Mutating a nanobody against DNA-directed RNA polymerase subunit M

The target was DNA-directed RNA polymerase subunit M from Acidianus, possibly a single domain of it: MTNKKEKRTAIITQSDFLYGICVFRGQFLEHLFLDKNKDKLINSFKTSSIYNEVNTFDEDPLLKSICQNILDKLSQKINKIKS

The starting nanobody, numbered sequentially rather than by an antibody scheme, was: QVQLVESGGGPVEAGGSLRLSCAASGRTSRVKTMAWFRQAPGKEREFLSVLRWRDGSTSIADSVKGRFTMSRDPAKITVYLQMNGLKPEDTAVYYCAASSINIYGYYENEFLYDDWGQGTQVTVSS

Structure prediction before any mutation:
Amino acid sequence: MTNKKEKRTAIITQSDFLYGICVFRGQFLEHLFLDKNKDKLINSFKTSSIYNEVNTFDEDPLLKSICQNILDKLSQKINKIKS
Amino acid sequence: QVQLVESGGGPVEAGGSLRLSCAASGRTSRVKTMAWFRQAPGKEREFLSVLRWRDGSTSIADSVKGRFTMSRDPAKITVYLQMNGLKPEDTAVYYCAASSINIYGYYENEFLYDDWGQGTQVTVSS
């Protein structure tokens, strides 16, 4: 019998206009939710089957840094296209 | 690594149809999201469509909505792009891309895709 499950961590962060939720399994990014509207982002995440698989929220500084880097690169690329 | 091979491109008359295929091989168990992009001469690469393997759901770019449809073969890691009502401005190299991440929103960003095919040329004559 095992009572140990692989931990899934959700990280919410923002870069400029872009909000994101990164869902990690350990240190591996599994799911990436993105929206310019924070409420829509959260609703999309909470209505997904992924929400029920998450164990912890916003508790890991390393994962926060990884997620932040991803969003920073995305928001910069999107802004470059607009300019 | 995942290898992607596009096929089905070629010349077609305006108003015609083509069906592109993209077959994945290698570490295909890692494929979570697949997408179609295209690049016309002198333009930046443009997102067309995405499919999430978890549930088969798709999203399609507004510029081709109603004309292009993305689908999959559930028996193998292969996706299709059905292109109807083709116009000269659809002339481009069409690329297949894959990601090991399930992507929800802003999936048009090339940064999110790990593996790319060589591309297949579609030429629409007027």
């Amino acid at each position: 019998m095992t009572n140990k499950k692989e931990k899934r961590t959700a990280i919410i962060t923002q870069s400029d206009f872009l909000y994101g939720i990164c869902v990690f399994r350990g240190q591996f990014l599994e799911h990436l939710f993105l929206d310019k509207n924070k409420d829509k982002l959260i609703n999309s995440f909470k209505t997904s089957s992924i929400y029920n698989e998450v164990n912890t929220f916003d508790e890991d500084p390393l994962l926060k840094s990884i997620c932040q880097n991803i969003l920073d690169k995305l928001s910069q690329k999107i802004n470059k296209i607009k300019s | 690594q995942v290898q992607l091979v596009e096929s089905g491109g070629g010349p077609v008359e305006a108003g015609g149809s083509l069906r592109l295929s993209c077959a994945a091989s290698g570490r295909t168990s890692r494929v979570k999201t697949m997408a179609w992009f295209r690049q016309a001469p002198g333009k930046e690469r443009e997102f067309l469509s995405v499919l999430r393997w978890r549930d088969g759901s798709t999203s399609i770019a507004d510029s081709v909505k109603g004309r292009f449809t993305m689908s999959r073969d559930p028996a193998k890691i292969t996706v299709y792009l059905q292109m109807n009502g083709l116009k000269p401005e659809d002339t481009a190299v069409y690329y297949c891309a894959a990601s090991s991440i399930n992507i929800y929103g802003y999936y048009e960003n090339e940064f999110l895709y790990d593996d790319w095919g060589q591309g297949t040329q579609v030429t629409v004559s007027s």

Every structure and binding outcome here came from computational prediction, and none was measured.

Step 1. The mutations p.Lys32Arg and p.Arg54Ile were predicted to be tolerated, leaving the starting design as the current lead. Binder position 32, in CDR1, had no stable target contact either way. In CDR2, Arg54 had rested against the target's Ile50 and formed a salt bridge with Glu53, whereas isoleucine only grazed His31 and Ile50. That bridge therefore seemed dispensable here.

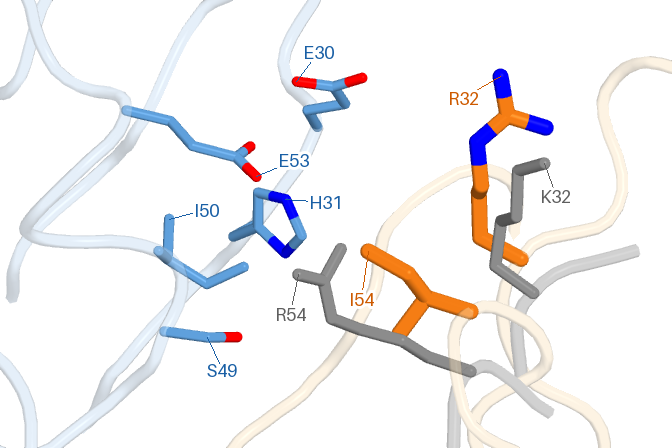
The p.Arg54Ile and p.Lys32Arg mutations with target His31, Ile50 and Glu53, showing old side chains in gray, new ones in orange and target residues in blue. The close-ups each come from a single predicted structure, whose polar contacts are dashed; the discussion ignores those that don't recur across predictions.

Step 2. Computed binding went up with p.Asn109Leu and p.Phe111Ala, both in CDR3, and this variant became the current lead. Asn109 had only brushed the target's helical Ile78, while leucine settled against it, plausibly a better nonpolar match. Position 111 exchanged target Leu74 for Lys77, and binder Arg54 gained contact with target His31. Neither mutation could be credited alone.

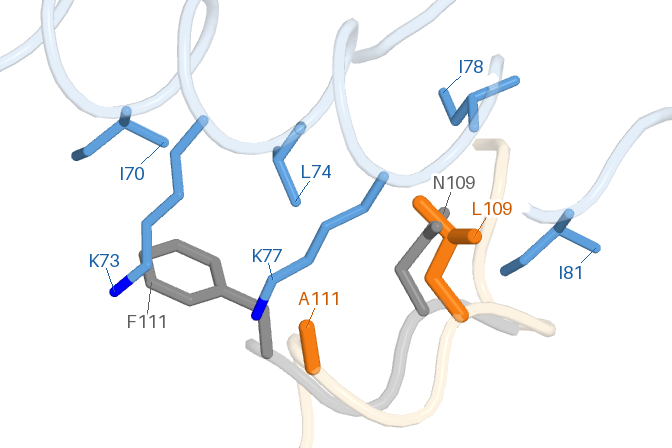
The p.Phe111Ala and p.Asn109Leu mutations with target Leu74, Lys77 and Ile78.

Step 3. Together, p.Tyr106Phe, p.Ala111Glu and p.Leu112Phe left computed binding about unchanged and were not kept. In CDR3, Phe106 retained tyrosine's contacts with target Leu18, Leu34, Asp35 and Ile78, adding Lys36. Glu111 formed a salt bridge with target Lys77, and Phe112 reached beyond Leu74 to Leu32 and Leu34. Hydrogen bonds lost by binder Asn102 and Tyr104 may have offset these gains.

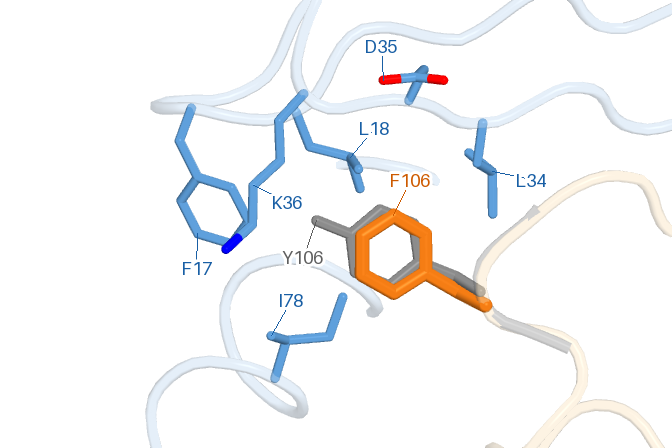
The p.Tyr106Phe mutation with target Leu18, Leu34, Asp35, Lys36 and Ile78.

Step 4. The CDR3 pair p.Ile103Phe and p.Leu112Tyr was predicted to destabilize the complex greatly and was dropped. Both new rings leaned on target Leu32, which Ile103 had only skimmed. Meanwhile, binder Ile101 lost Leu32, and Asn102 lost a hydrogen bond to the backbone of target Glu30. Crowding around Leu32 may have displaced the loop.

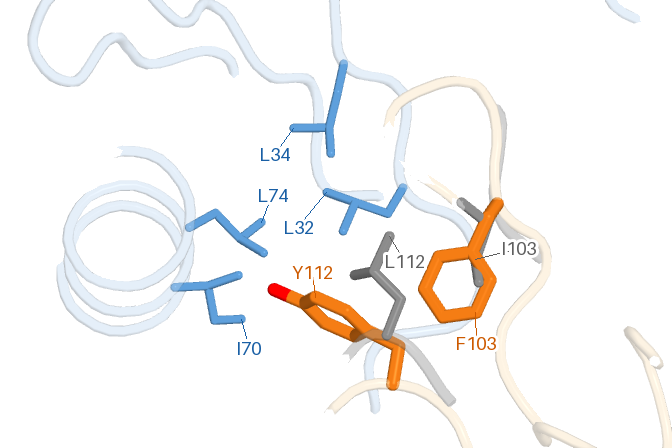
The p.Leu112Tyr and p.Ile103Phe mutations with target Leu32 and Leu74.

Step 5. With p.Gly105Arg and p.Tyr106Ala, the nanobody was predicted to bind far worse, so the current lead stood. No reliable bound arrangement emerged. Alanine removed the ring that had spanned target Leu18, Leu34, Asp35 and Ile78, while arginine added bulk where glycine had lain near Leu34. Either could have been responsible.

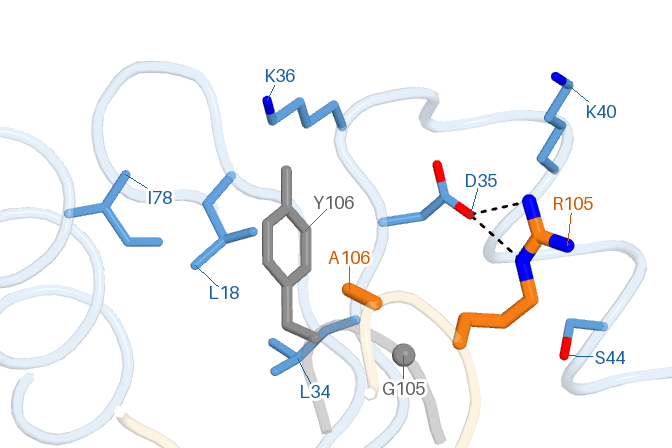
The p.Tyr106Ala and p.Gly105Arg mutations with target Leu18, Leu34, Asp35 and Ile78.

Step 6. Combining p.Ile103Val, p.Gly105Ser and p.Leu109Lys was predicted to be very damaging, and none was retained. Val103 still grazed target Leu32, and Lys109 still met Ile78, though it brought a charge to that nonpolar residue. Ser105 hydrogen-bonded to the backbone of target Leu34, but binder Tyr104 lost its backbone bonds to Leu32 and Leu34. This suggested that pairing with the target's strand mattered.

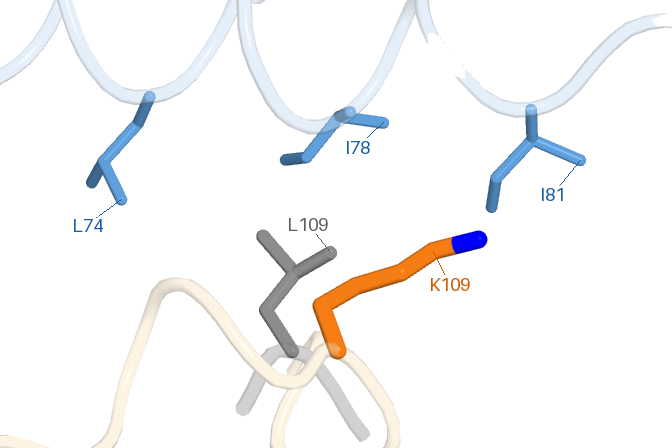
The p.Leu109Lys mutation with target Leu74, Ile78 and Ile81.

Step 7. Computed binding went down sharply with p.Tyr104Arg, p.Tyr106Phe and p.Leu112Ile, which were discarded. The complex could not be modelled with confidence. Since Phe106 had appeared harmless in step 3, suspicion fell on losing the Tyr104 ring from target His31 and Phe33, or on placing a beta-branched side chain beside target Leu74.

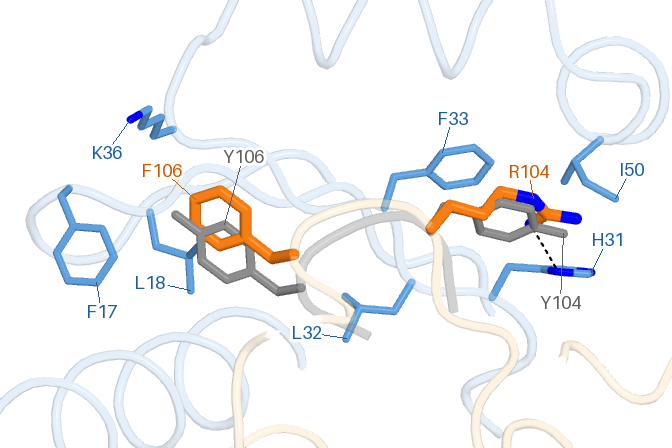
The p.Tyr106Phe and p.Tyr104Arg mutations with target Leu18, His31 and Phe33.

Step 8. The mutations p.Tyr104Phe and p.Ala111Ile were predicted to boost binding and entered the current lead. Lacking a hydroxyl, Phe104 gave up the hydrogen bond to target His31, but it kept the backbone pairing and lay against Phe33 and Ile50. Ile111 left target Lys77 and lightly touched Leu74. These contacts did not clearly explain the gain.

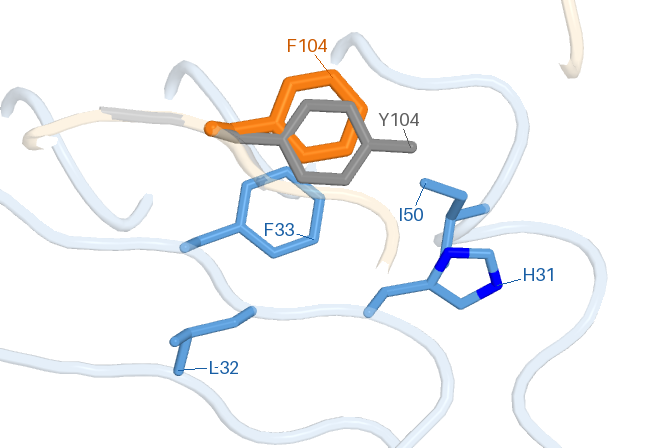
The p.Tyr104Phe mutation with target His31, Phe33 and Ile50.

Step 9. A variant carrying p.Arg54Ser and p.Leu112Phe was predicted to bind worse and was set aside. Serine lost arginine's contacts with target Ser49, Ile50 and Glu53, while Phe112 again spread onto Leu32 and Leu34. Vacating the Ile50 helix may have been costly, although step 1 had shown that arginine could be replaced in another background.

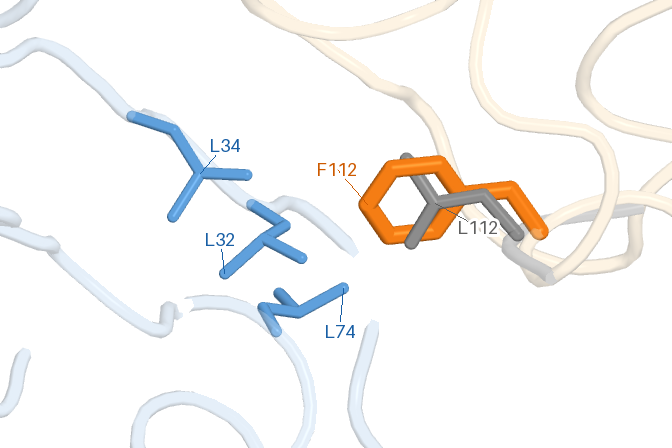
The p.Leu112Phe mutation with target Leu32, Leu34 and Leu74.

Step 10. Introducing p.Arg54Met, p.Ile101Val and p.Leu109Met was predicted to diminish binding, leaving the current lead in place. Met54 still touched target Ile50 but could not reproduce the polar bonds to Ser49 and Glu53. In CDR3, Val101 kept target Leu29, His31 and Leu32, and Met109 kept Ile78. The lost polar bonds or a subtly poorer fit might have explained the decline.

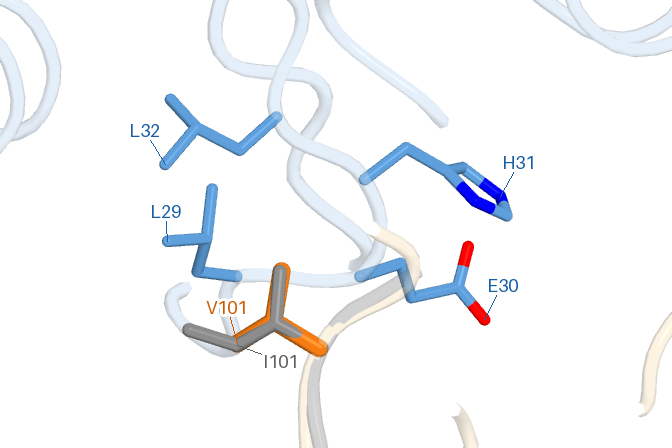
The p.Ile101Val mutation with target Leu29, His31 and Leu32.

Step 11. The set p.Arg54Leu, p.Ile101Asn and p.Phe104Pro was predicted to destabilize the complex severely and was rejected. No dependable binding geometry was found. Proline lacks the backbone NH used in strand pairing, so it probably disrupted the link to target Leu32 and Leu34. Asparagine also put a polar group where isoleucine had met target Leu29, and leucine removed the charge facing Glu53.

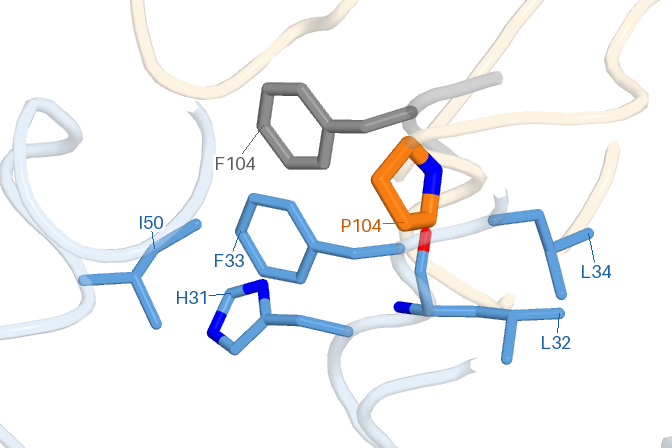
The p.Phe104Pro variant laid onto the earlier design's pose, with target Leu32, Phe33 and Leu34.

Step 12. With p.Arg54Leu, p.Phe104Tyr and p.Tyr106Leu, computed binding went down and the current lead stayed. Tyr104 recovered its hydrogen bond to target His31, but Leu54 merely brushed His31 and Ile50. Leu106 held target Leu34 and Asp35 while losing Leu18, Lys36 and Ile78, which suggested that leucine was too small to replace the ring.

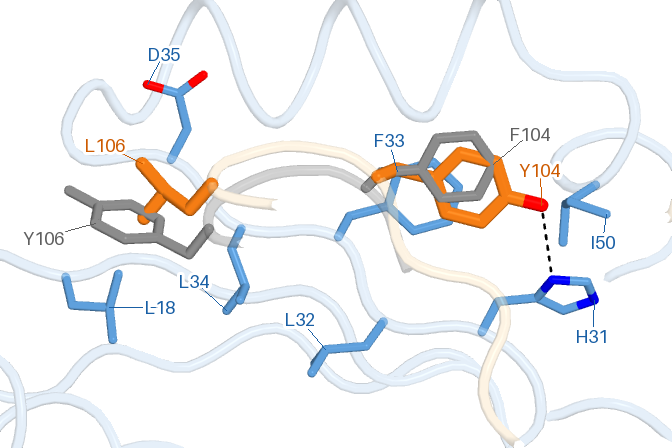
The p.Phe104Tyr and p.Tyr106Leu mutations with target Leu18, His31, Phe33, Leu34 and Asp35.

Step 13. The pair p.Leu109Val and p.Leu112Pro was predicted to be highly damaging and went no further. Val109 still reached target Ile78, but Pro112 lost Leu74, and binder Arg54 slipped off target Ile50. Proline may have both removed a hydrophobic contact and bent the loop unfavorably.

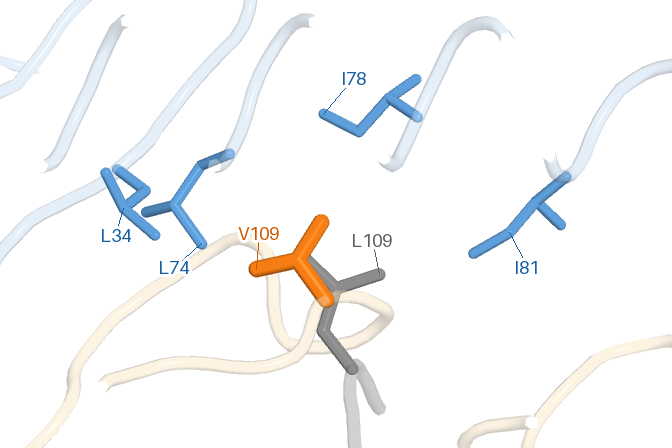
The p.Leu109Val mutation with target Leu74 and Ile78.

Step 14. Making p.Arg54Asn and p.Leu109Trp was predicted to diminish binding drastically, so neither was adopted. The nanobody could not be placed reliably. Tryptophan may have been too bulky for leucine's spot against target Ile78, and asparagine was uncharged and probably too short to reach Glu53.

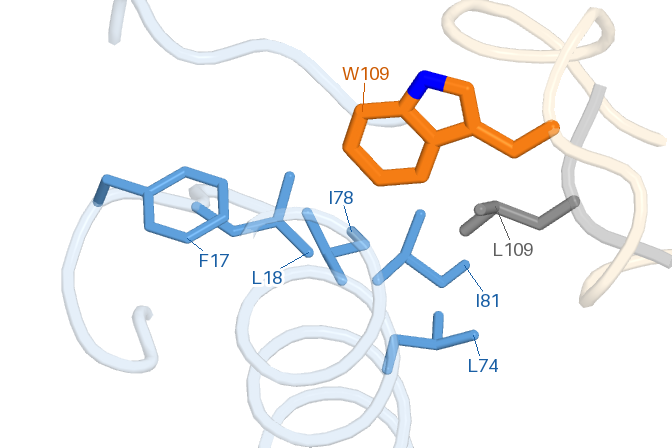
The p.Leu109Trp mutation with target Leu74, Ile78 and Ile81.

Step 15. The nanobody bearing p.Ile101Arg and p.Leu112Trp was predicted to bind much worse and was abandoned. Its position on the target was uncertain, leaving no new contacts to interpret. Arginine's charge plausibly suited target Leu29 and Leu32 poorly, and tryptophan may have crowded Leu74.

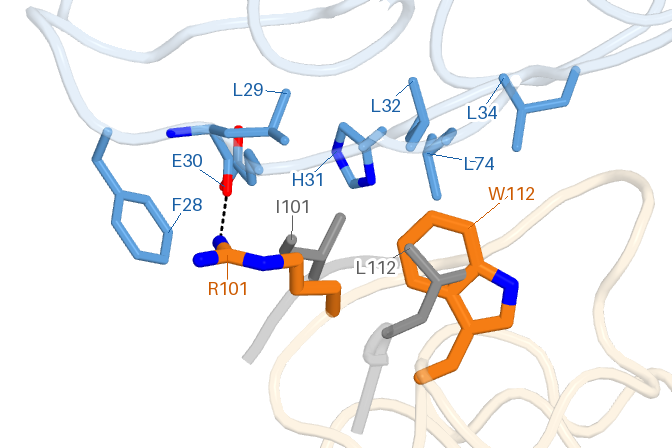
The p.Ile101Arg and p.Leu112Trp mutations with target Leu29, Leu32 and Leu74.

Step 16. Computed binding went down steeply with p.Ile101Met and p.Tyr106Ile, and the current lead remained. Met101 kept target Leu29 and Leu32 but lost His31. Ile106 kept target Leu34, Asp35 and Ile78 but lost Leu18 and Lys36. As in step 12, an aliphatic side chain seemed unable to cover the ring's surface.

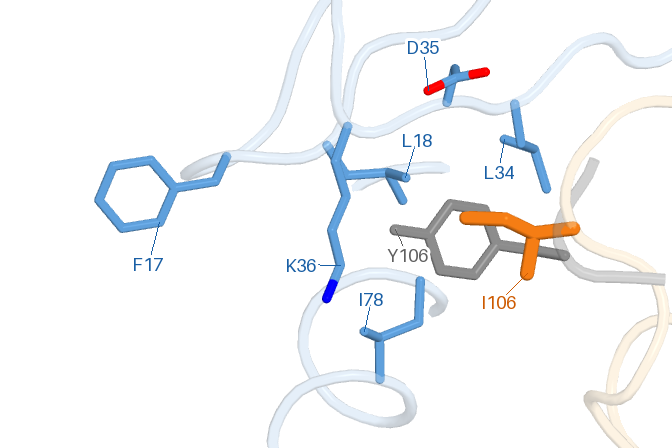
The p.Tyr106Ile mutation with target Leu18, Leu34, Asp35, Lys36 and Ile78.

Step 17. The combination of p.Ser57Arg, p.Phe104Tyr and p.Glu110Asp was predicted to be advantageous and became the current lead. Position 57, in CDR2, stayed clear of the target. Tyr104 restored the hydrogen bond to target His31, while binder Asn102 traded its own bond to His31 for one to the Glu30 backbone. In CDR3, Asp110 formed a salt bridge with target Lys77, where glutamate had made no lasting contact. The bridge may have helped, but no variant isolated it.

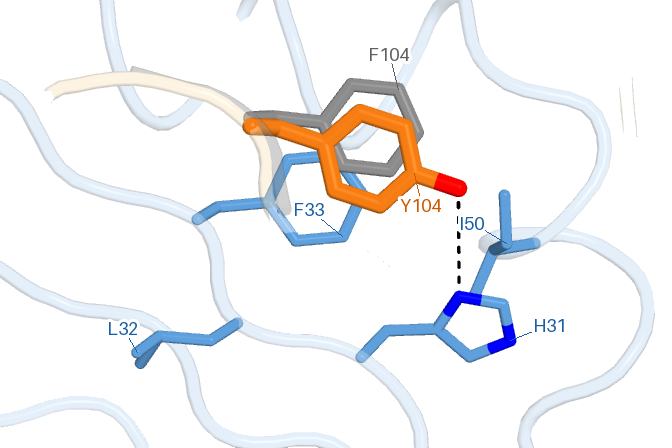
The p.Phe104Tyr mutation with target His31, Phe33 and Ile50.

This design was the best overall and was predicted to bind far better than the start, with a confidently modelled interface. Its net mutations were p.Ser57Arg, p.Asn109Leu, p.Glu110Asp and p.Phe111Ile.

Its sequence was: QVQLVESGGGPVEAGGSLRLSCAASGRTSRVKTMAWFRQAPGKEREFLSVLRWRDGRTSIADSVKGRFTMSRDPAKITVYLQMNGLKPEDTAVYYCAASSINIYGYYELDILYDDWGQGTQVTVSS

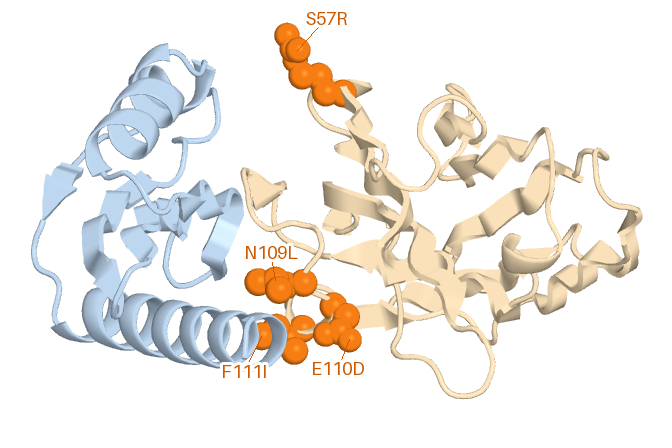
The whole final complex, with the target in pale blue, the binder in pale orange and side chains differing from the start as orange spheres.

The predictions favored a CDR3 that paired with the target's strand, using the backbones of binder Asn102 and residue 104 against target Glu30, Leu32 and Leu34. On the binder, they favored isoleucine at 101 against target Leu29, His31 and Leu32, and tyrosine or phenylalanine at 104 over Phe33. Position 106 appeared to need an aromatic ring reaching from target Leu18 and Leu34 to Ile78.

Along the target's Leu74 to Ile78 helix, they favored medium-sized hydrophobic side chains at binder positions 109, 111 and 112, with aspartate at 110 facing target Lys77. Binder Arg54, opposite target Glu53, seemed worth keeping despite one tolerated replacement. Because mutations always came in groups, the warnings remained inferences: the predictions disfavored proline at binder positions 104 or 112, positive charge at 101, 104 or 109, tryptophan at 109 or 112, changes to Ile103 or Gly105, and removal of the ring at 106.